# Designing a nanobody against a heavy-metal-associated domain

The target is a heavy-metal-associated domain-containing protein from Thermotogota.

Target sequence: MADQSEVKVPDMSCNHCVKRISNALKEGGIETFHIDLEKKEVRVNTTQLREVLHILEKIDYPGSVSK

Starting nanobody, numbered sequentially rather than by an antibody scheme: QVQLQESGGGLVQAGGSLRLSCAGSGRAFSIYAMAWFRQAPGKEREFVSSITVFGSSIVYRDSVKGRFTIARDNAANAVYLQMNSLKPEDTAVYYCAAVSGVYDVHYWGQGTQVTVSS

This is the structural model for those sequences.
């Protein structure tokens, strides 16, 4: 099974935020991810975790790993 | 696993300053937002300040704004709390924490005592 990490993104509050995050991840070469607006989480492959965290912070949606 | 160890606490007179340090171990220190909490005797542990993974967003409890400054050094696996203009009400055990959002703590440090005398 591929190891996945969940990233909490507290400032993700609307569908516009989801679109911004999704577009930034795609532009950054992150092809496999899932965004859950209700939980304010992004699920990604653990091997890409550091790059995802950097991308999120760069676009002003800072994230932190969750359990 | 991440282990966190605070240092820099002590006894200081009101109006004085202290700088707390939190040393992290393990490879994962730089993937968590970090926070400081404190707990005074007989009270619940309360949030003091937090800083995002790369430091782009910082939050302070209102009662410490302008007096406390949080910083992190990911290369050193460390987070700091500079405490200026200390008041007796700041007396507490201060805890470093690795968090996902301000309400979800993954790892706690051991705590360091700060005592502010009048």
């Amino acid at each position: 099974m591929a190891d996945q990490s969940e990233v909490k993104v507290p400032d993700m509050s609307c569908n516009h935020c989801v679109k911004r995050i999704s577009n930034a991840l795609k532009e950054g070469g992150i092809e496999t991810f899932h965004i859950d607006l209700e939980k304010k989480e992004v699920r990604v492959n653990t091997t890409q975790l550091r790059e995802v965290l950097h991308i999120l912070e760069k676009i002003d949606y800072p994230g932190s790993v969750s359990k | 696993q991440v282990q966190l160890q605070e240092s820099g606490g002590g006894l200081v007179q009101a109006g004085g300053s202290l700088r707390l340090s939190c040393a992290g171990s393990g490879r994962a220190f730089s993937i968590y937002a970090m926070a400081w909490f404190r707990q005074a005797p007989g009270k619940e542990r309360e949030f003091v300040s937090s800083i995002t993974v790369f430091g782009s967003s910082i939050v302070y409890r209102d009662s410490v704004k302008g007096r406390f400054t949080i910083a992190r050094d990911n290369a050193a696996n460390a987070v700091y709390l500079q405490m200026n203009s200390l008041k007796p009400e700041d007396t507490a055990v201060y805890y470093c924490a690795a968090v996902s959002g301000v309400y979800d703590v993954h790892y706690w440090g051991q705590g360091t005592q700060v005592t502010v005398s009048s």

All structures and binding effects described here are inferred by computation, not observed in experiments.

## 1. V99I

The CDR3 substitution V99I ranks better than the starting design. The starting nanobody has no reliably predicted placement on the target, whereas in the mutant, I99 makes a backbone hydrogen bond to target S64. Valine has the same backbone, so the extra methylene may help indirectly, by settling the loop. This mutant becomes the reference.

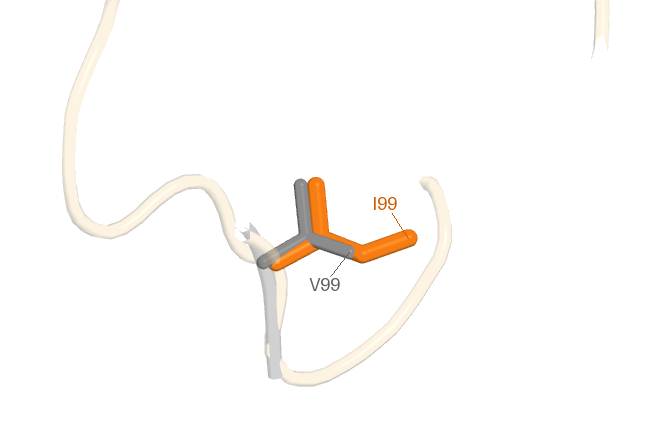
V99I, with no target residue near enough to draw; close-ups show the old side chain in gray, the new in orange and target residues in blue. Only one of the repeated predictions is pictured each time, with dashes for its possible hydrogen bonds; the description keeps to bonds found in a majority of the models.

## 2. G55L

G55L, in CDR2, scores far below the reference and is dropped. The backbone of G55 hydrogen-bonds to target E57, but with leucine the complex cannot be modelled reliably. The loop may need the compactness or unusual backbone angles of glycine.

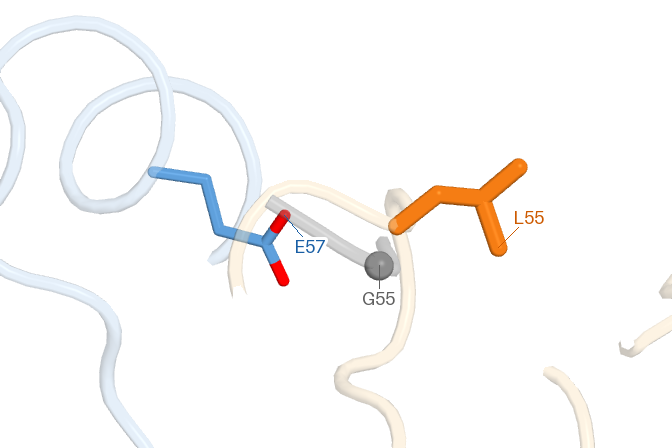
G55L beside target E57.

## 3. F54L

The neighboring substitution F54L is predicted to diminish binding. Binder F54 rests against L53, H54 and E57 on a target helix and makes a backbone hydrogen bond to E57. With leucine the docking becomes uncertain, suggesting that hydrophobicity alone cannot replace the broad, flat ring. F54 stays.

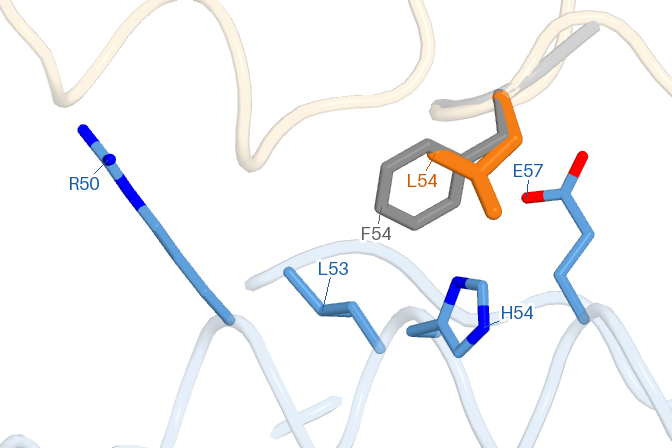
F54L with target R50, L53, H54 and E57.

## 4. F54R

With F54R, the design ranks far worse. Arginine could in principle pair with target E57, yet no dependable binding mode emerges. A flexible, charged chain is probably a poor cover for target L53 and H54, and the reference is unchanged.

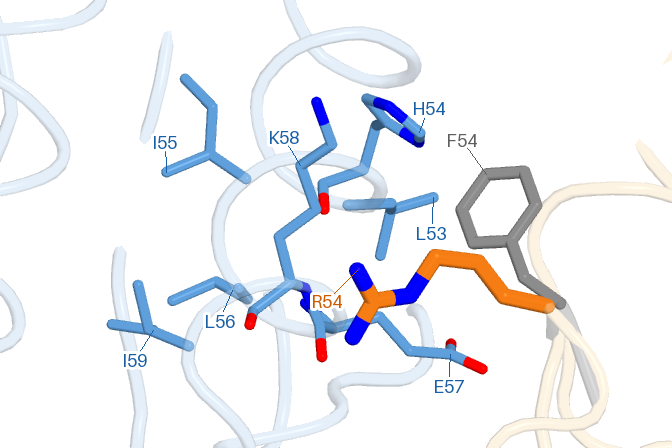
F54R laid onto the reference pose, with target residues L53 through I59.

## 5. S30N and I31M

Together, the CDR1 substitutions S30N and I31M are predicted to be harmless, with no clear gain. Binder S30 hydrogen-bonds to target R50, and N30 keeps a link through a backbone hydrogen bond. Like isoleucine, M31 touches target L49, L53 and V65 and pairs its backbone with that of V65. Binder F54 gains contact with R50, but the interface is largely the same, and neither substitution is kept.

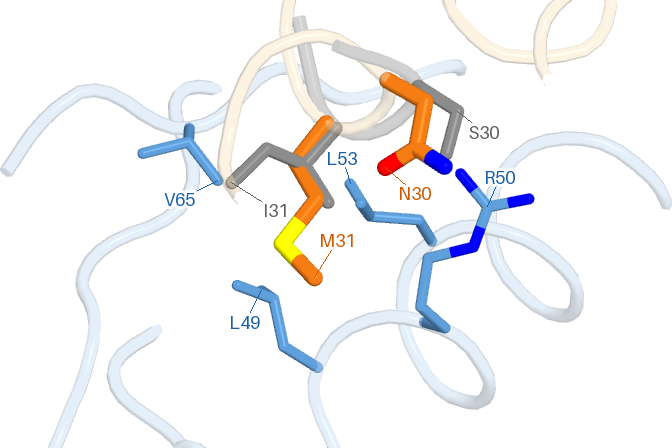
S30N and I31M with target L49, R50, L53 and V65.

## 6. S56N

S56N is computed to be strongly unfavorable. Binder S56 lies against target E57 and hydrogen-bonds to it through both backbone and side chain, while the mutant has no well-defined position on the target. The longer amide probably cannot reproduce the close fit of the hydroxyl, so serine remains.

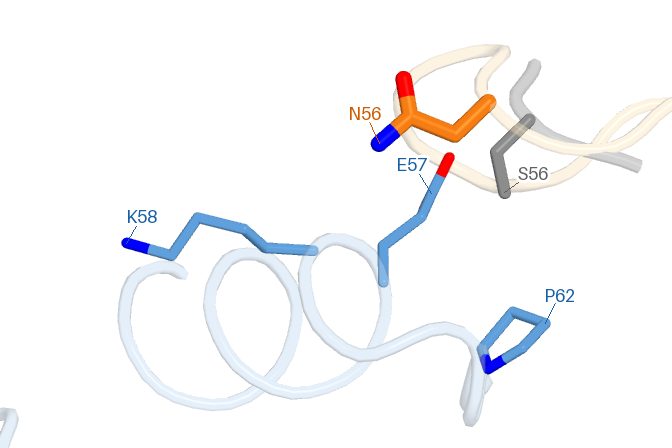
S56N with target E57, K58 and P62.

## 7. D104Q

In CDR3, D104Q ranks far worse and is discarded. D104 has no persistent contact with the target, so the contacts do not explain why the modelled complex becomes unreliable. The aspartate might support the loop's shape or offer a favorable charge near target lysines.

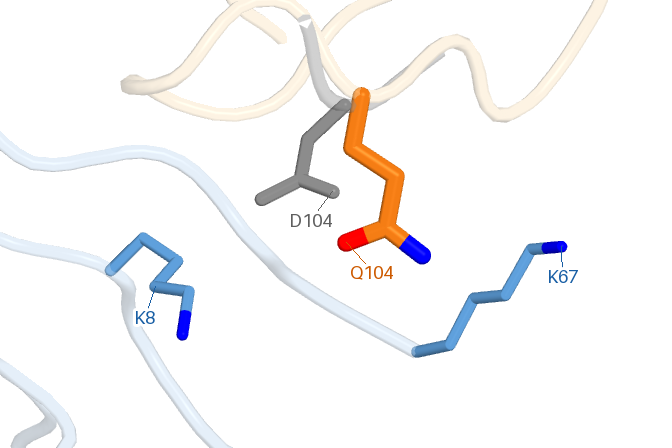
D104Q with target K8 and K67.

## 8. F54V

The F54V mutant scores far below the reference, which stands. Its placement is uncertain, leaving no clear counterpart to the ring's contacts with target L53, H54 and E57. Valine is short and branches near the backbone, so it probably covers too little of the helix.

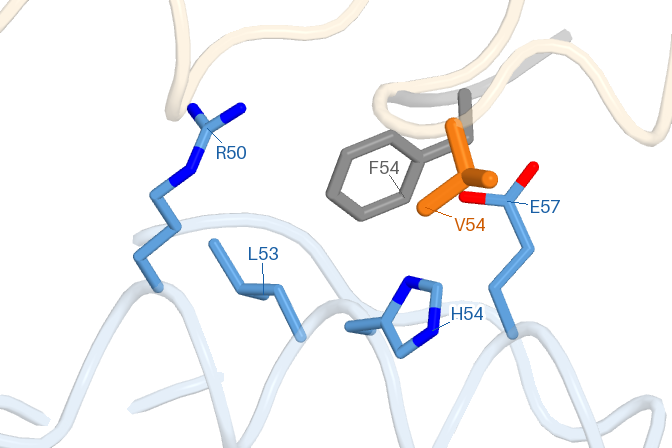
F54V with target R50, L53, H54 and E57.

## 9. F54D

F54D is predicted to diminish binding sharply. The prediction no longer settles on a trustworthy complex. Aspartate removes the aromatic surface and puts a negative charge near target E57, both plausible penalties. Phenylalanine is retained.

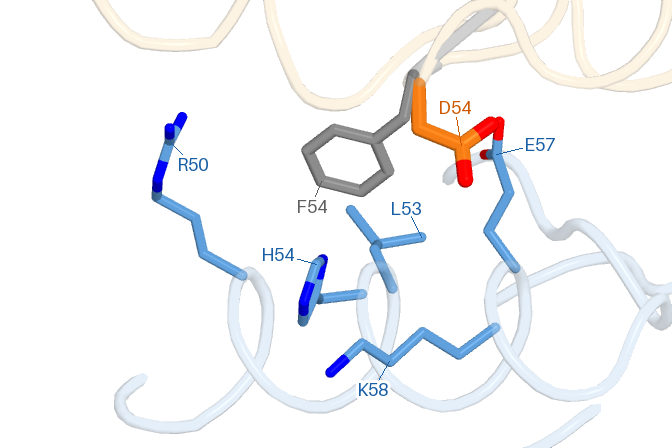
F54D laid onto the reference pose, with target R50, L53, H54, E57 and K58.

## 10. S100T

The CDR3 substitution S100T ranks about level with the reference. Both residues touch target K8 and S66, but threonine lacks the hydrogen bond that serine makes to the backbone of target V65. That bond appears dispensable here. With no advantage, the mutant is set aside.

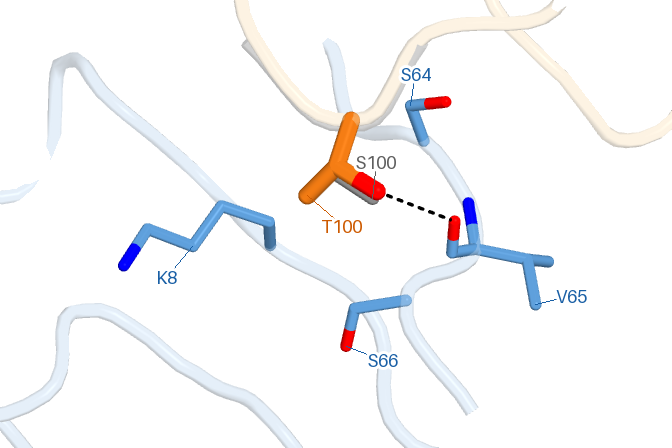
S100T with target K8, S64, V65 and S66.

## 11. T52S and S57R

The CDR2 pair T52S and S57R is predicted to boost binding greatly. S52 preserves threonine's hydrogen bond to target E57 but gives up its contact with target P62. Binder S57 has no lasting target contact, whereas R57 forms salt bridges with target D11 and D60, hydrogen-bonds to the D60 backbone and lies against P62. A backbone hydrogen bond to target E57 also shifts from binder G55 to V53.

A long, positive side chain suits these acidic loops, but the substitutions are made together, so neither can be credited alone. The double mutant becomes the reference.

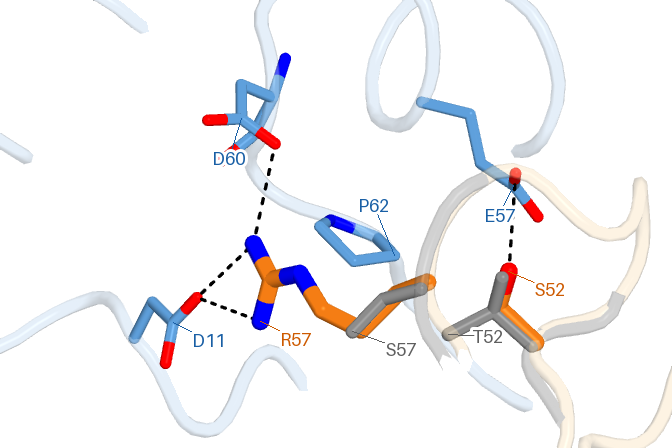
T52S and S57R with target D11, E57, D60 and P62.

## 12. A33F

A33F, in CDR1, scores far above the new reference. Alanine offers only a backbone hydrogen bond to target S64. Phenylalanine keeps it and adds contacts with target P10, P62, G63 and S64. Proline rings and the exposed backbone of glycine make a good seat for an aromatic ring, which likely explains the gain. The backbone bond to target E57 returns from binder V53 to G55, and this mutant is now the reference.

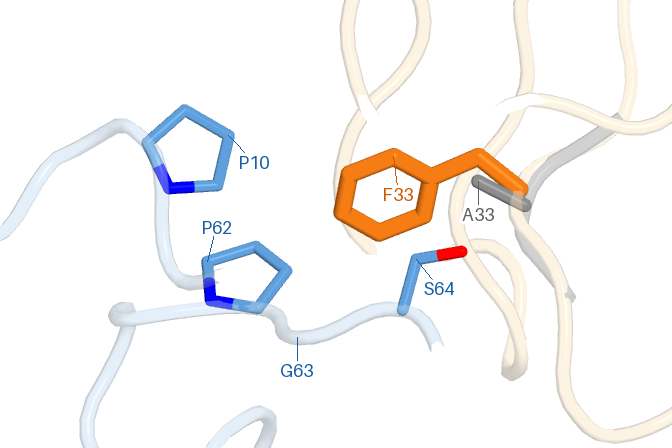
A33F with target P10, P62, G63 and S64.

## 13. F33L

Replacing that ring through F33L is computed to be highly unfavorable. L33 keeps the backbone hydrogen bond to target S64 but loses the close fit against P10, P62, G63 and S64. Like alanine, leucine seems to lack the reach and flat face that suit this patch. F33 is kept.

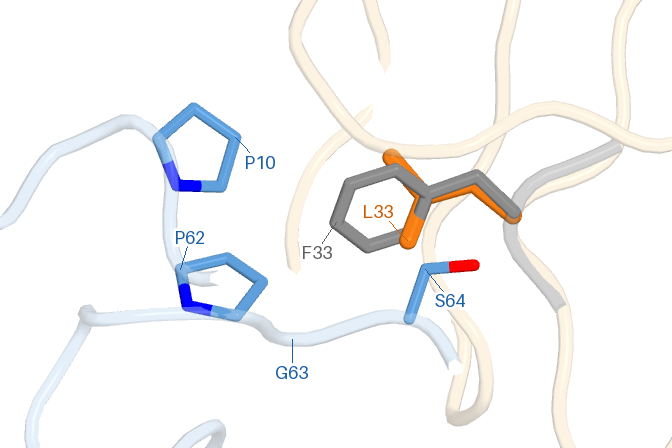
F33L with target P10, P62, G63 and S64.

## 14. H106Y

H106Y, in CDR3, ranks far worse. Binder H106 touches target S66 and hydrogen-bonds to the backbone of V65. Tyrosine still touches S66, but contacts target K67 and bonds to its backbone instead. The larger ring may fit this strand less well, although the contacts alone do not account for so large a drop. Histidine stays.

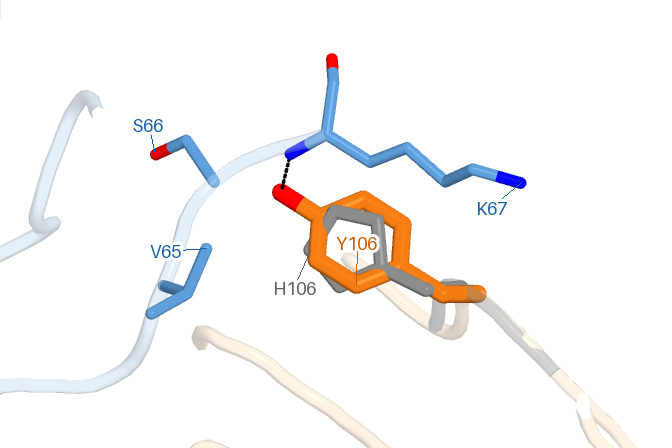
H106Y with target V65, S66 and K67.

## 15. I31L

The I31L mutant scores about the same as the reference and is not adopted. Leucine keeps isoleucine's contacts with target L53 and V65 and the backbone pairing with V65, and it also reaches L49. This hydrophobic patch seems to accept several shapes. Binder H106 loses its hydrogen bond to V65 without a net penalty, which cautions against blaming that bond alone for the H106Y result.

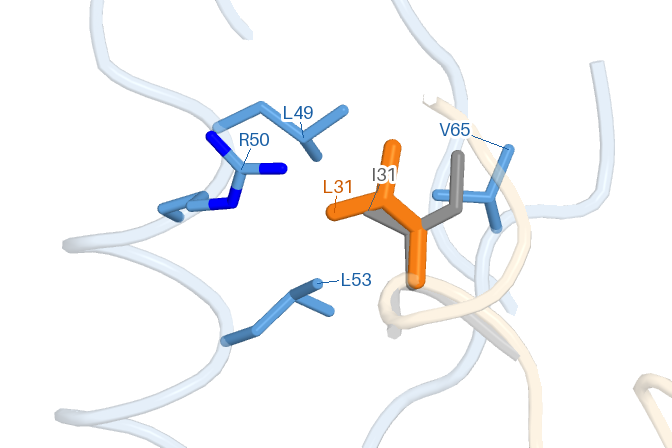
I31L with target L49, R50, L53 and V65.

## 16. F54W and I99A

Combining F54W with I99A is predicted to be very harmful. W54 retains the contacts with target H54 and E57, including the backbone hydrogen bond, but loses L53. A99 only grazes target S64, without isoleucine's backbone bond, and binder H106 loses its bond to V65. A poorer fit on the helix, a looser CDR3 or both could be responsible. Neither substitution is carried forward.

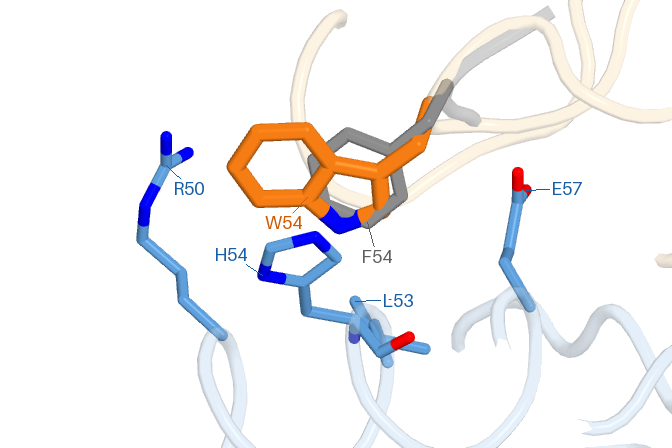
F54W from the double mutant, with target R50, L53, H54 and E57.

## 17. A28S

A28S, in CDR1, is computed to be neutral. Neither residue makes a sustained contact with the target, so the added hydroxyl apparently finds no partner there. The reference is unchanged.

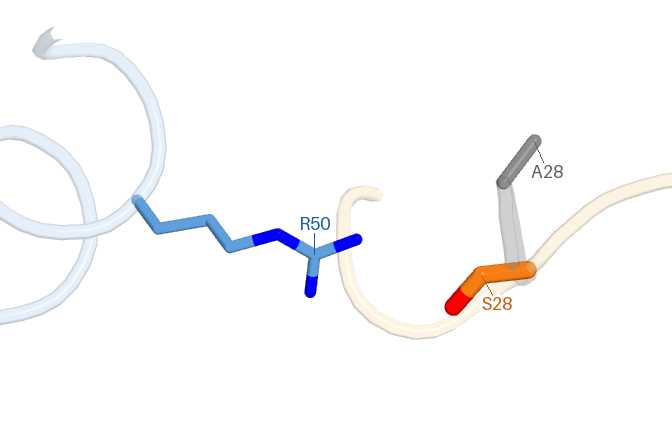
A28S near target R50.

## The final design and what the target favors

The best design is mutant 12, which carries A33F, T52S, S57R and V99I. It ranks far better than the start, and its interface is predicted with confidence.

Final sequence: QVQLQESGGGLVQAGGSLRLSCAGSGRAFSIYFMAWFRQAPGKEREFVSSISVFGSRIVYRDSVKGRFTIARDNAANAVYLQMNSLKPEDTAVYYCAAISGVYDVHYWGQGTQVTVSS

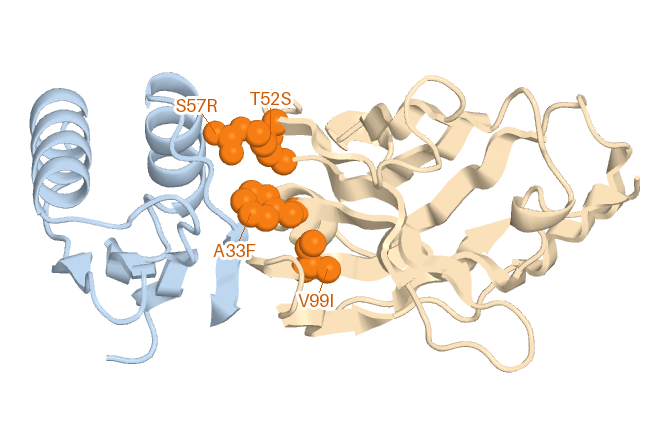
The final complex, with the target in pale blue, the binder in pale orange and side chains that differ from the start as orange spheres.

The predictions favor phenylalanine at two binder positions: 33, over target P10, P62 and G63, and 54, against the helix at L53, H54 and E57. Around target E57, they favor small CDR2 residues, with S52, G55 and S56 supplying hydrogen bonds. Binder R57, introduced together with S52, complements the acidic target residues D11 and D60.

Along the target strand from S64 to S66, they favor backbone hydrogen bonds from binder I31, F33 and I99, with Y32 against V65 and H106 beside S66. Isoleucine is preferred to valine at 99, and D104 is worth keeping despite its lack of steady contacts. There is more freedom at binder position 31, where all three hydrophobic residues tried are tolerated, and at 28, 30 and 100, which accept small polar replacements.

The predictions argue against aliphatic residues at binder positions 33 and 54, charge at 54, larger side chains at 55 and 56, glutamine at 104 and tyrosine at 106. Tryptophan at 54 and alanine at 99 are disfavored as a pair, with their separate effects unresolved.